A tyrosine on a β-strand was the most distinctive residue of this site on an Actinomycetota monooxygenase. Around it lay arginines, a methionine and a glycine-rich turn, and the binder was a nanobody. Nothing was measured experimentally: every structure and binding effect here was a computational prediction.

Target: MTDRHVKMVGPVVRGMDADLAEAVIEAVEIDNPGAQVHVDDRGGYIRVSVPQRCRLTQTSLEEALGRPFPLAQLEPSLSAFAGRMNLTDDEIVWYLDRED

Starting nanobody: EVQLAESGGGLVEPGGSLRLSCAASGRISSFYEAGWGRQAPGKQRELVATITSDDKTNYVDSVKGRFTISRDNAKNTVYLQMNSLKPEDTAVYYCNAVQQEDGELRMLSWGQGTQVTVSS

In silico complex, binder last:
Amino acid sequence: MTDRHVKMVGPVVRGMDADLAEAVIEAVEIDNPGAQVHVDDRGGYIRVSVPQRCRLTQTSLEEALGRPFPLAQLEPSLSAFAGRMNLTDDEIVWYLDRED
Amino acid sequence: EVQLAESGGGLVEPGGSLRLSCAASGRISSFYEAGWGRQAPGKQRELVATITSDDKTNYVDSVKGRFTISRDNAKNTVYLQMNSLKPEDTAVYYCNAVQQEDGELRMLSWGQGTQVTVSS
Repeated sequence: MTDRHVKMVGPVVRGMDADLAEAVIEAVEIDNPGAQVHVDDRGGYIRVSVPQRCRLTQTSLEEALGRPFPLAQLEPSLSAFAGRMNLTDDEIVWYLDRED
Repeated sequence: EVQLAESGGGLVEPGGSLRLSCAASGRISSFYEAGWGRQAPGKQRELVATITSDDKTNYVDSVKGRFTISRDNAKNTVYLQMNSLKPEDTAVYYCNAVQQEDGELRMLSWGQGTQVTVSS
């Protein structure tokens, strides 16, 4: 088999934070149209990942939660993430480590 | 590779207490997060308590007020103090950790586990 697996990036949320975990999944689906979103339960840690680049906006997350949620609060609420993370005022992007 | 070893399980009566220990072969001060999960017979493993590198804690509702997760960086050990134990707390308890490596957070494998049995 000569196919390559595409590297996956994105957040890992605690399953005990069920509302946040569901909101992150929904927001990732909205913010990455056309991307295949993978959700994997690793013993109560919920891994949400997409190929190469994963975007999560404050607007989508707040809409999914039904309440305000500043993105600056999300990083300390994560158990883990894959890839590098770039946080701005209104979005988070996880991306592959590449030479510049 | 950092390895985790659980201990402190046993047989206890309802209302009793146990303190579980998770010894690490590497520095726990480098962990992004550590946690305790449990698996009861015939059930999936569930995460019950976590502690971050800045000592923020999270608990599943069924153990809040009864269980306390803590760590001692000098002893390279994560603890789970379990009070007011109930028969439904009967399970194998496992610890886990998340390490940061070059801009990624990676979960370590769960340990071997320690059996907690609360007799009714």

Numbering ran sequentially along each chain, and all mutations were in the nanobody. Initially, its E33 formed a salt bridge with target R14 and a hydrogen bond to that tyrosine, Y45. Its L47 lay against target M16, G44 and Y45, while CDR3 reached target R42, A80 and F81. Each trial was compared with the parent, the best design up to then.

## Trial 1: CDR2 and CDR3

Against the target, N58->R, V98->E, G103->M and L105->K made for a worse predicted binder. No reliable pose emerged. N58 had rested against target R14, where arginine might be repelled, and L105 against target A80 and F81, a nonpolar patch ill suited to lysine. V98 and G103 had been marginal contacts. No single mutation could be blamed.

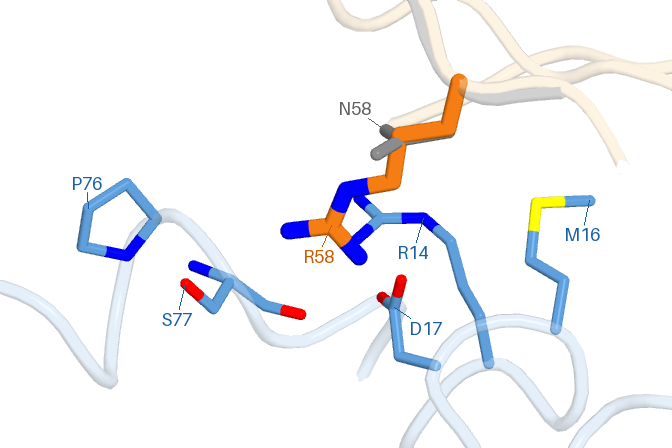
N58->R laid onto the parent's pose near target R14 and M16, with the old side chain gray, the new orange and target residues blue. Only one of the repeated predictions is pictured each time, with dashes for its possible hydrogen bonds; some don't hold up in repeat predictions, and the text doesn't count them.

## Trial 2: position 33

With E33->H, predicted binding went down. The glutamate had engaged target R14, Y45 and S79, and the variant found no convincing placement. A mostly neutral histidine presumably could not replace the salt bridge.

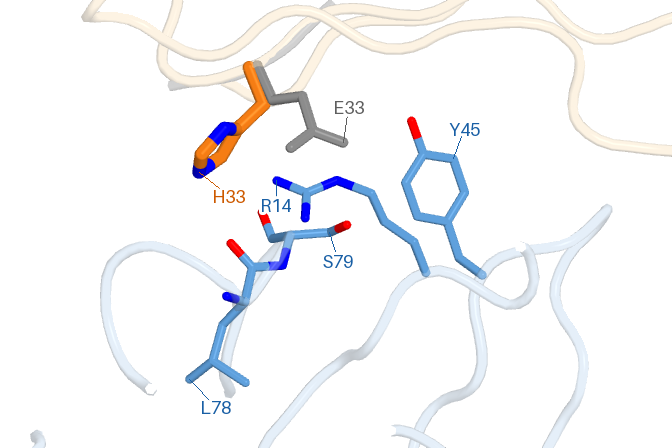
E33->H laid onto the parent's pose near target R14, Y45 and S79.

## Trial 3: position 50

For computed binding, T50->W was detrimental. The threonine had touched and hydrogen-bonded target R14. The variant's pose was uncertain, but a rigid indole may have been too bulky here.

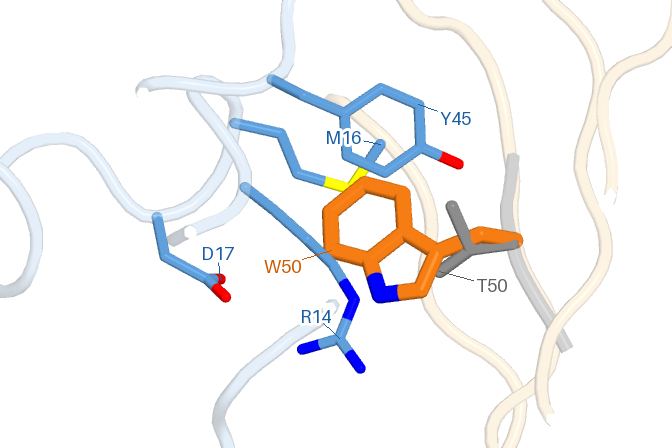
T50->W laid onto the parent's pose near target R14 and M16.

## Trial 4: position 32

Y32->V made for a better predicted binder and was kept. The tyrosine had leaned on target S79, whereas valine only grazed S79 and A80. Removing the ring perhaps let the nanobody settle differently: its E33 closed against target R14, and its T50 and V60 reached target M16, although its W110 left target G43.

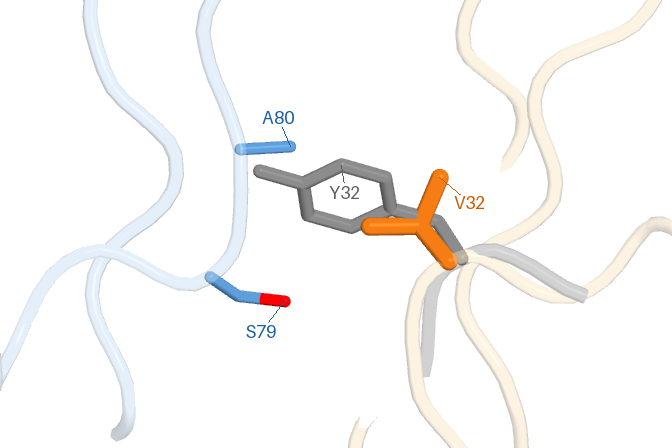
Y32->V beside target S79 and A80, with the old binder laid onto the new pose.

## Trial 5: position 52

Predicted binding fell sharply with T52->L. The threonine had only skimmed target R14, so lost contacts did not explain why the pose became unreliable. Leucine may have crowded the arginine or disturbed CDR2.

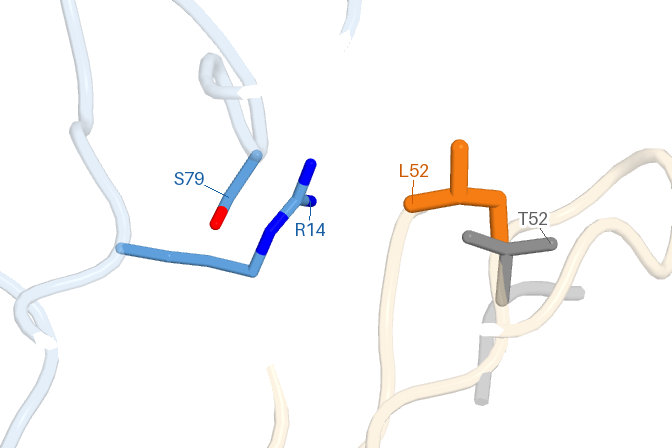
T52->L near target R14 and S79.

## Trial 6: positions 33 and 107

E33->Y with M107->V was strongly detrimental to computed binding. No credible complex resulted. Tyrosine removed the charge facing target R14, and valine shortened a side chain that had spanned target D40, R42, Y45 and R47. Either could have been costly.

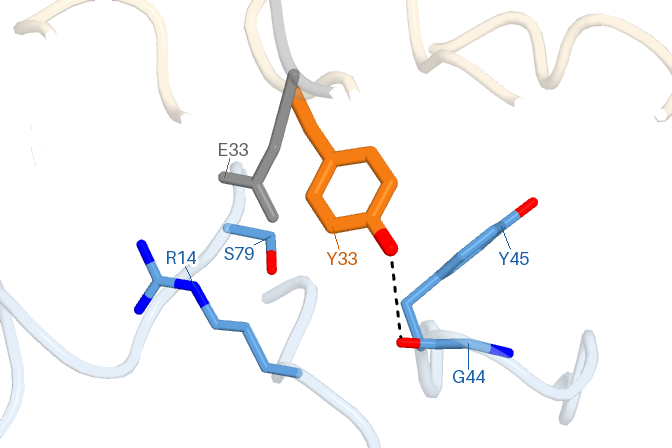
E33->Y near target R14, Y45 and S79.

## Trial 7: position 98

V98->L left an essentially unchanged binder in the prediction, so the parent stayed. Leucine kept valine's contact with target Y45 and added S79. Elsewhere, binder N96 gained a hydrogen bond to the target G43 backbone, but binder E33 fitted less closely against target R14, and the shifts apparently cancelled.

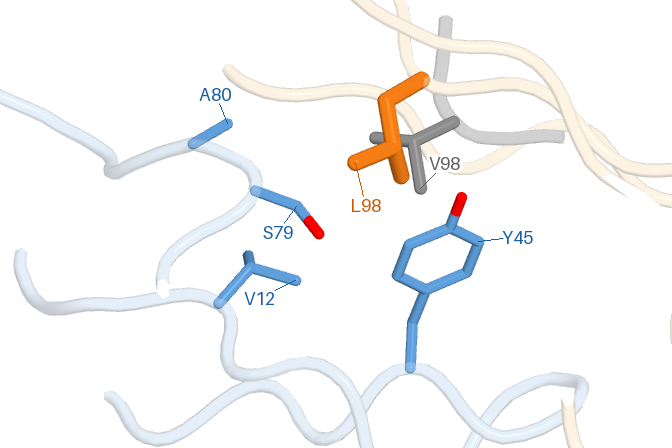
V98->L near target V12, Y45 and S79.

## Trial 8: positions 33 and 96

With E33->Q and N96->I, expected binding dropped steeply. The pose could not be trusted. Glutamine retained glutamate's shape without its charge for target R14, while isoleucine replaced a polar amide lying against target Y45. Their effects could not be separated.

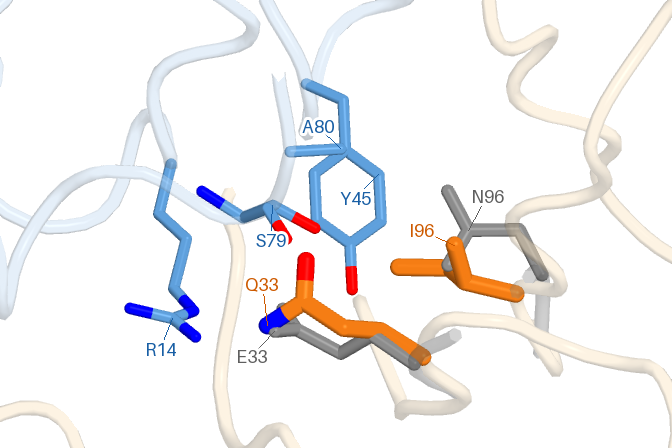
E33->Q and N96->I laid onto the parent's pose near target R14 and Y45.

## Trial 9: positions 59 and 96

For predicted binding, Y59->W with N96->E was beneficial, and both were carried forward. Either ring at 59 only brushed target M16. N96 had simply touched target Y45, but the longer glutamate hydrogen-bonded to the backbone of target G44 and Y45, making it the likelier contributor. Binder R45 and L47 also gained hydrogen bonds to the target backbone, at R42 and G15 respectively.

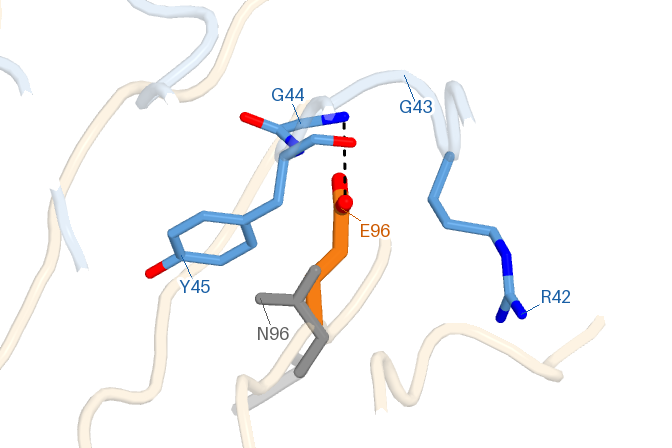
N96->E beside target G44 and Y45.

## Trial 10: positions 98 and 105

V98->I with L105->F made for a much worse predicted binder. V98 had touched target Y45, while L105 had nestled among target R47, F81 and A82, its backbone bonding to R47. Both replacements stayed hydrophobic, so the failure to find a dependable pose suggested a problem of shape.

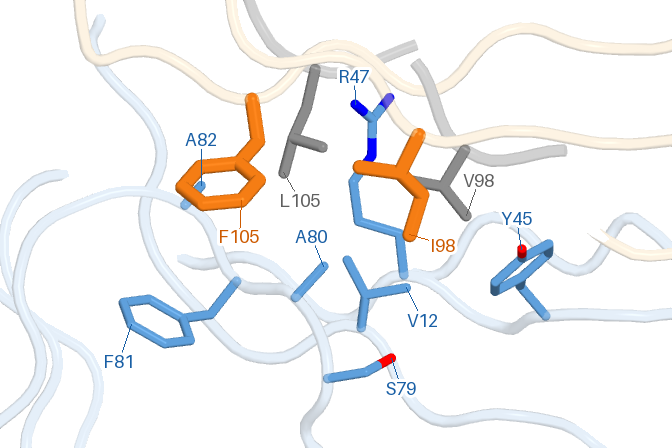
V98->I and L105->F near target Y45, R47, F81 and A82.

## Trial 11: positions 33 and 34

Computed binding went far down with E33->D and A34->L. The placement became unclear. Aspartate kept the charge but may have been too short to link target R14, Y45 and S79. Alternatively, leucine may not have fitted where alanine had just reached target Y45.

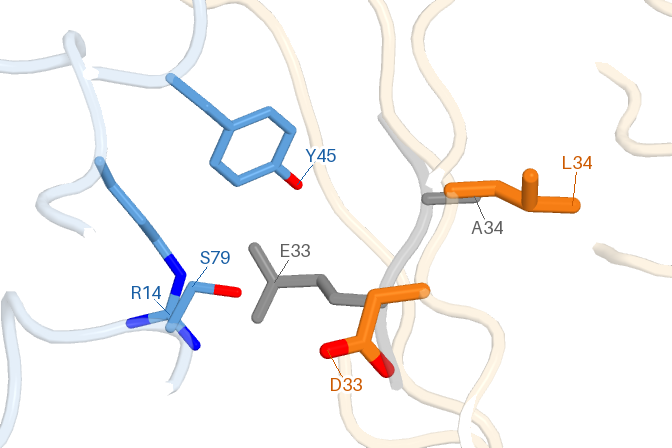
E33->D and A34->L laid onto the parent's pose near target R14, Y45 and S79.

## Trial 12: position 96

For predicted binding, E96->Q was neutral, and the parent kept its glutamate. Glutamine held the hydrogen bond to the target Y45 backbone but lost G44. The backbone bonds gained by binder R45 and L47 disappeared, while binder S109 bonded to target R42. Polar reach seemed to matter more here than charge.

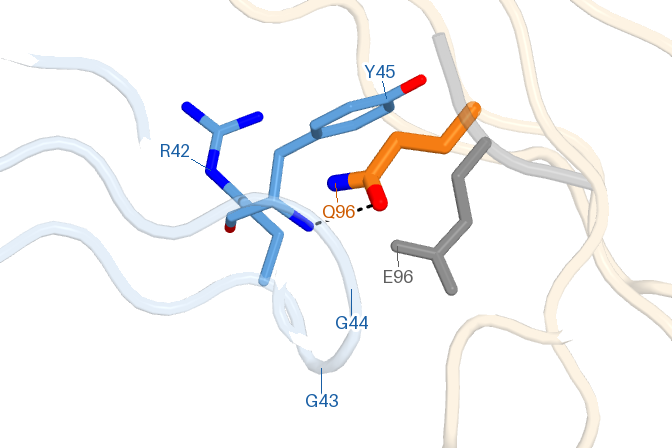
E96->Q beside target G44 and Y45.

## Trial 13: positions 33 and 107

E33->Q with M107->H made for a far poorer predicted binder. No pose was well supported. The charge opposite target R14 was again removed, and a polar ring replaced the flexible methionine lying across target D40, R42, Y45, I46 and R47.

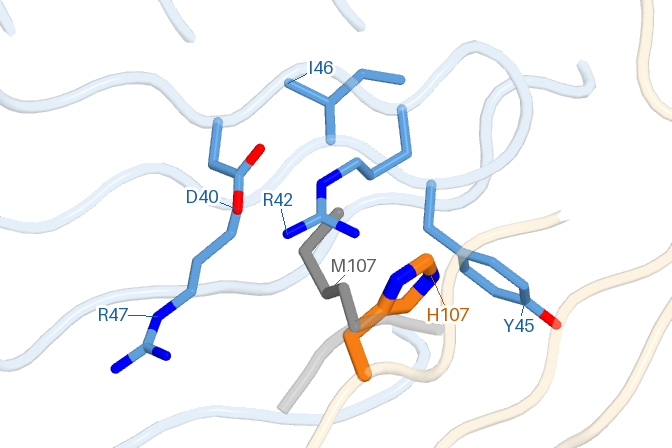
M107->H laid onto the parent's pose near target D40, R42, Y45 and R47.

## Trial 14: positions 100 and 107

With Q100->K and M107->L, predicted binding went up, and this became the parent. Glutamine had scarcely reached target F81, whereas lysine hydrogen-bonded to its backbone. Leucine preserved methionine's contacts, including the backbone bond to target R42, and added target V12, a natural partner for a branched aliphatic group. Either mutation could have helped.

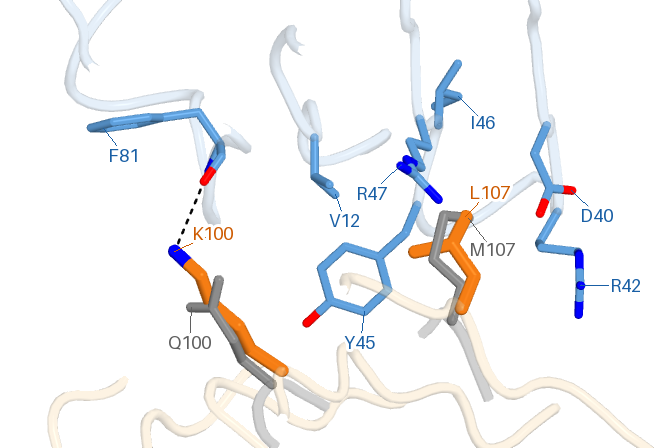
Q100->K and M107->L near target V12, R42, Y45 and F81.

## Trial 15: CDR1 and CDR2

Together, A34->V, D55->G, N58->G and W59->Y were beneficial to computed binding, and all were kept. Their own contacts explained little: 34 still grazed target Y45, 55 had no steady partner, 58 drew back from target M16, and 59 remained marginal there. Perhaps the loops relaxed, since the binder's G35 backbone bonded to target Y45 and its S109 to target R42, though its L105 eased off target R47.

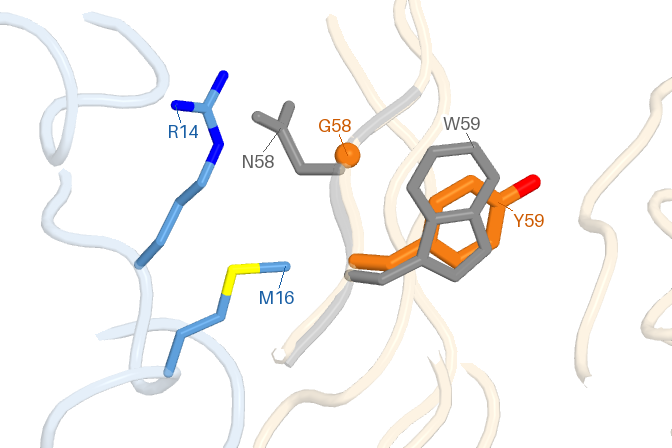
N58->G and W59->Y near target R14 and M16.

## Trial 16: positions 50 and 98

T50->S with V98->A made for a much weaker binder in the prediction. The complex was poorly defined. Both mutations trimmed away carbon, from contacts with target M16 at 50 and target V12 and Y45 at 98, plausibly leaving gaps.

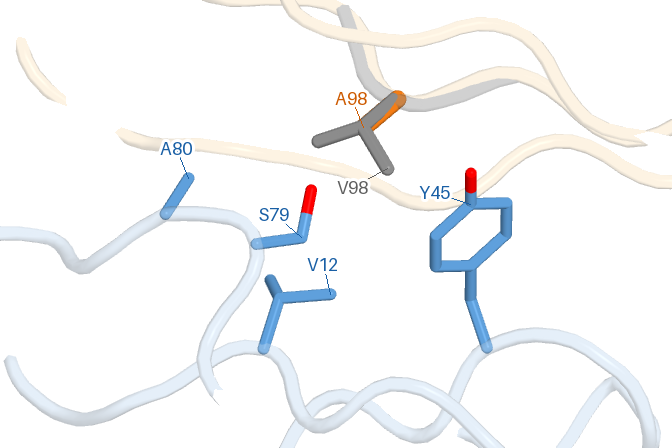
V98->A laid onto the parent's pose near target V12 and Y45.

## Trial 17: positions 58 and 109

Predicted binding declined with G58->D and S109->R. Aspartate made fuller contact with target M16 than glycine had. However, arginine replaced serine's hydrogen bond to target R42 with a nearby like charge, and binder L107 lost its backbone bond to R42. Repulsion was the likelier cause.

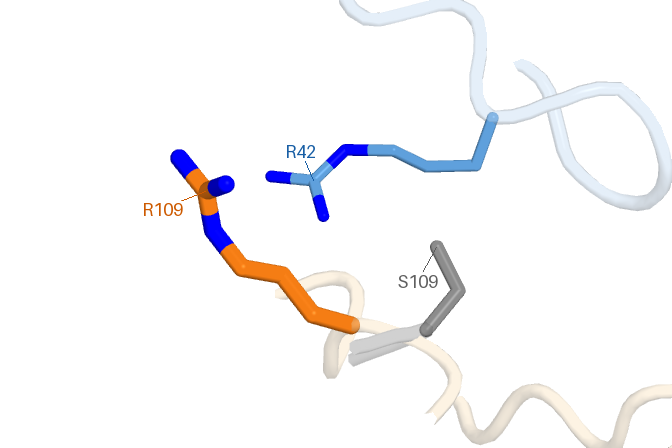
S109->R beside target R42.

## Trial 18: position 50

For modelled binding, T50->M was beneficial, and it was retained. Threonine had by now been resting only on target M16, while methionine lay against both R14 and M16. Binder L105 also regained its fit against target R47. A flexible chain could probably fill space that rigid tryptophan had not suited.

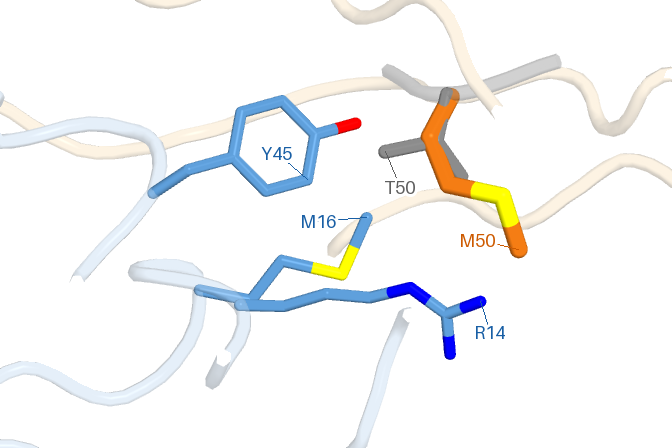
T50->M beside target R14 and M16.

## Trial 19: positions 35 and 59

G35->D with Y59->K made for a far worse predicted binder. The residues replaced had only lightly touched target Y45 and M16, respectively, yet no clear pose survived. Aspartate may have intruded where glycine left room for target Y45, although lysine could not be excluded.

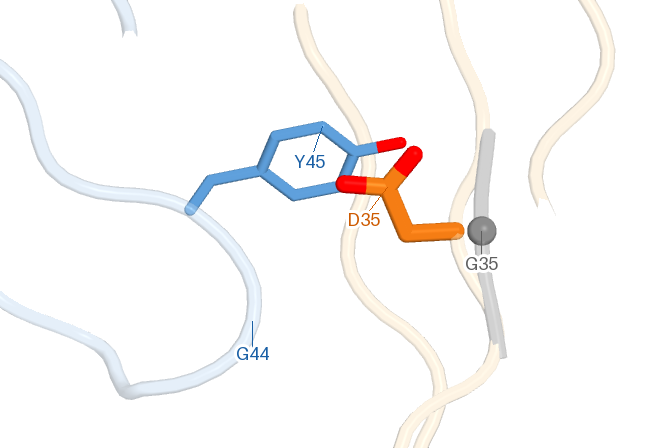
G35->D laid onto the parent's pose near target G44 and Y45.

## The resulting design

The best design came from trial 18 and carried Y32->V, A34->V, T50->M, D55->G, N58->G, N96->E, Q100->K and M107->L. It was predicted to bind far better than the start, with a confidently modelled interface.

Final nanobody: EVQLAESGGGLVEPGGSLRLSCAASGRISSFVEVGWGRQAPGKQRELVAMITSDGKTGYVDSVKGRFTISRDNAKNTVYLQMNSLKPEDTAVYYCEAVQKEDGELRLLSWGQGTQVTVSS

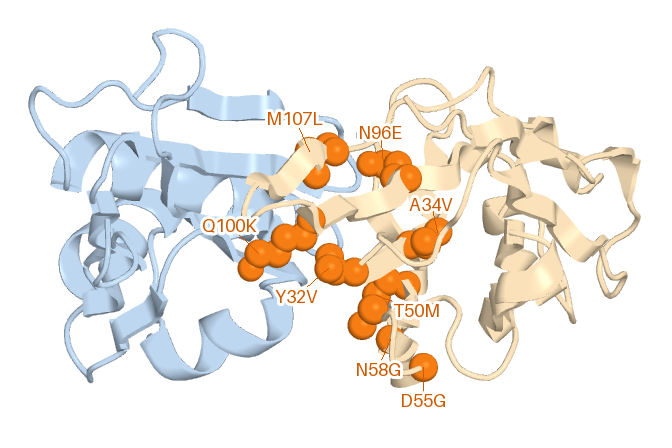
The final complex, with the target pale blue, the binder pale orange and side chains that differ from the start as orange spheres.

## What the target wanted

The predictions favored glutamate at binder position 33, linking target R14, Y45 and S79. Every variant without it fared worse, although only histidine was tested alone. They also favored medium-sized hydrophobic side chains: L47 and M50 by target R14 and M16, valine or leucine at 98 against target Y45, L105 by target F81 and A82, and L107 across target V12, R42 and Y45. Long polar side chains suited the target's exposed backbone, with glutamate or glutamine at 96 reaching Y45 and lysine at 100 reaching F81. At 32, valine did better than tyrosine.

The predictions argued against tryptophan at 50 and leucine at 52. Less certainly, because these mutations came in groups, they disfavored positive charge facing target R14 or R42, shrinking 50 or 98, replacing L105, and adding a side chain at G35.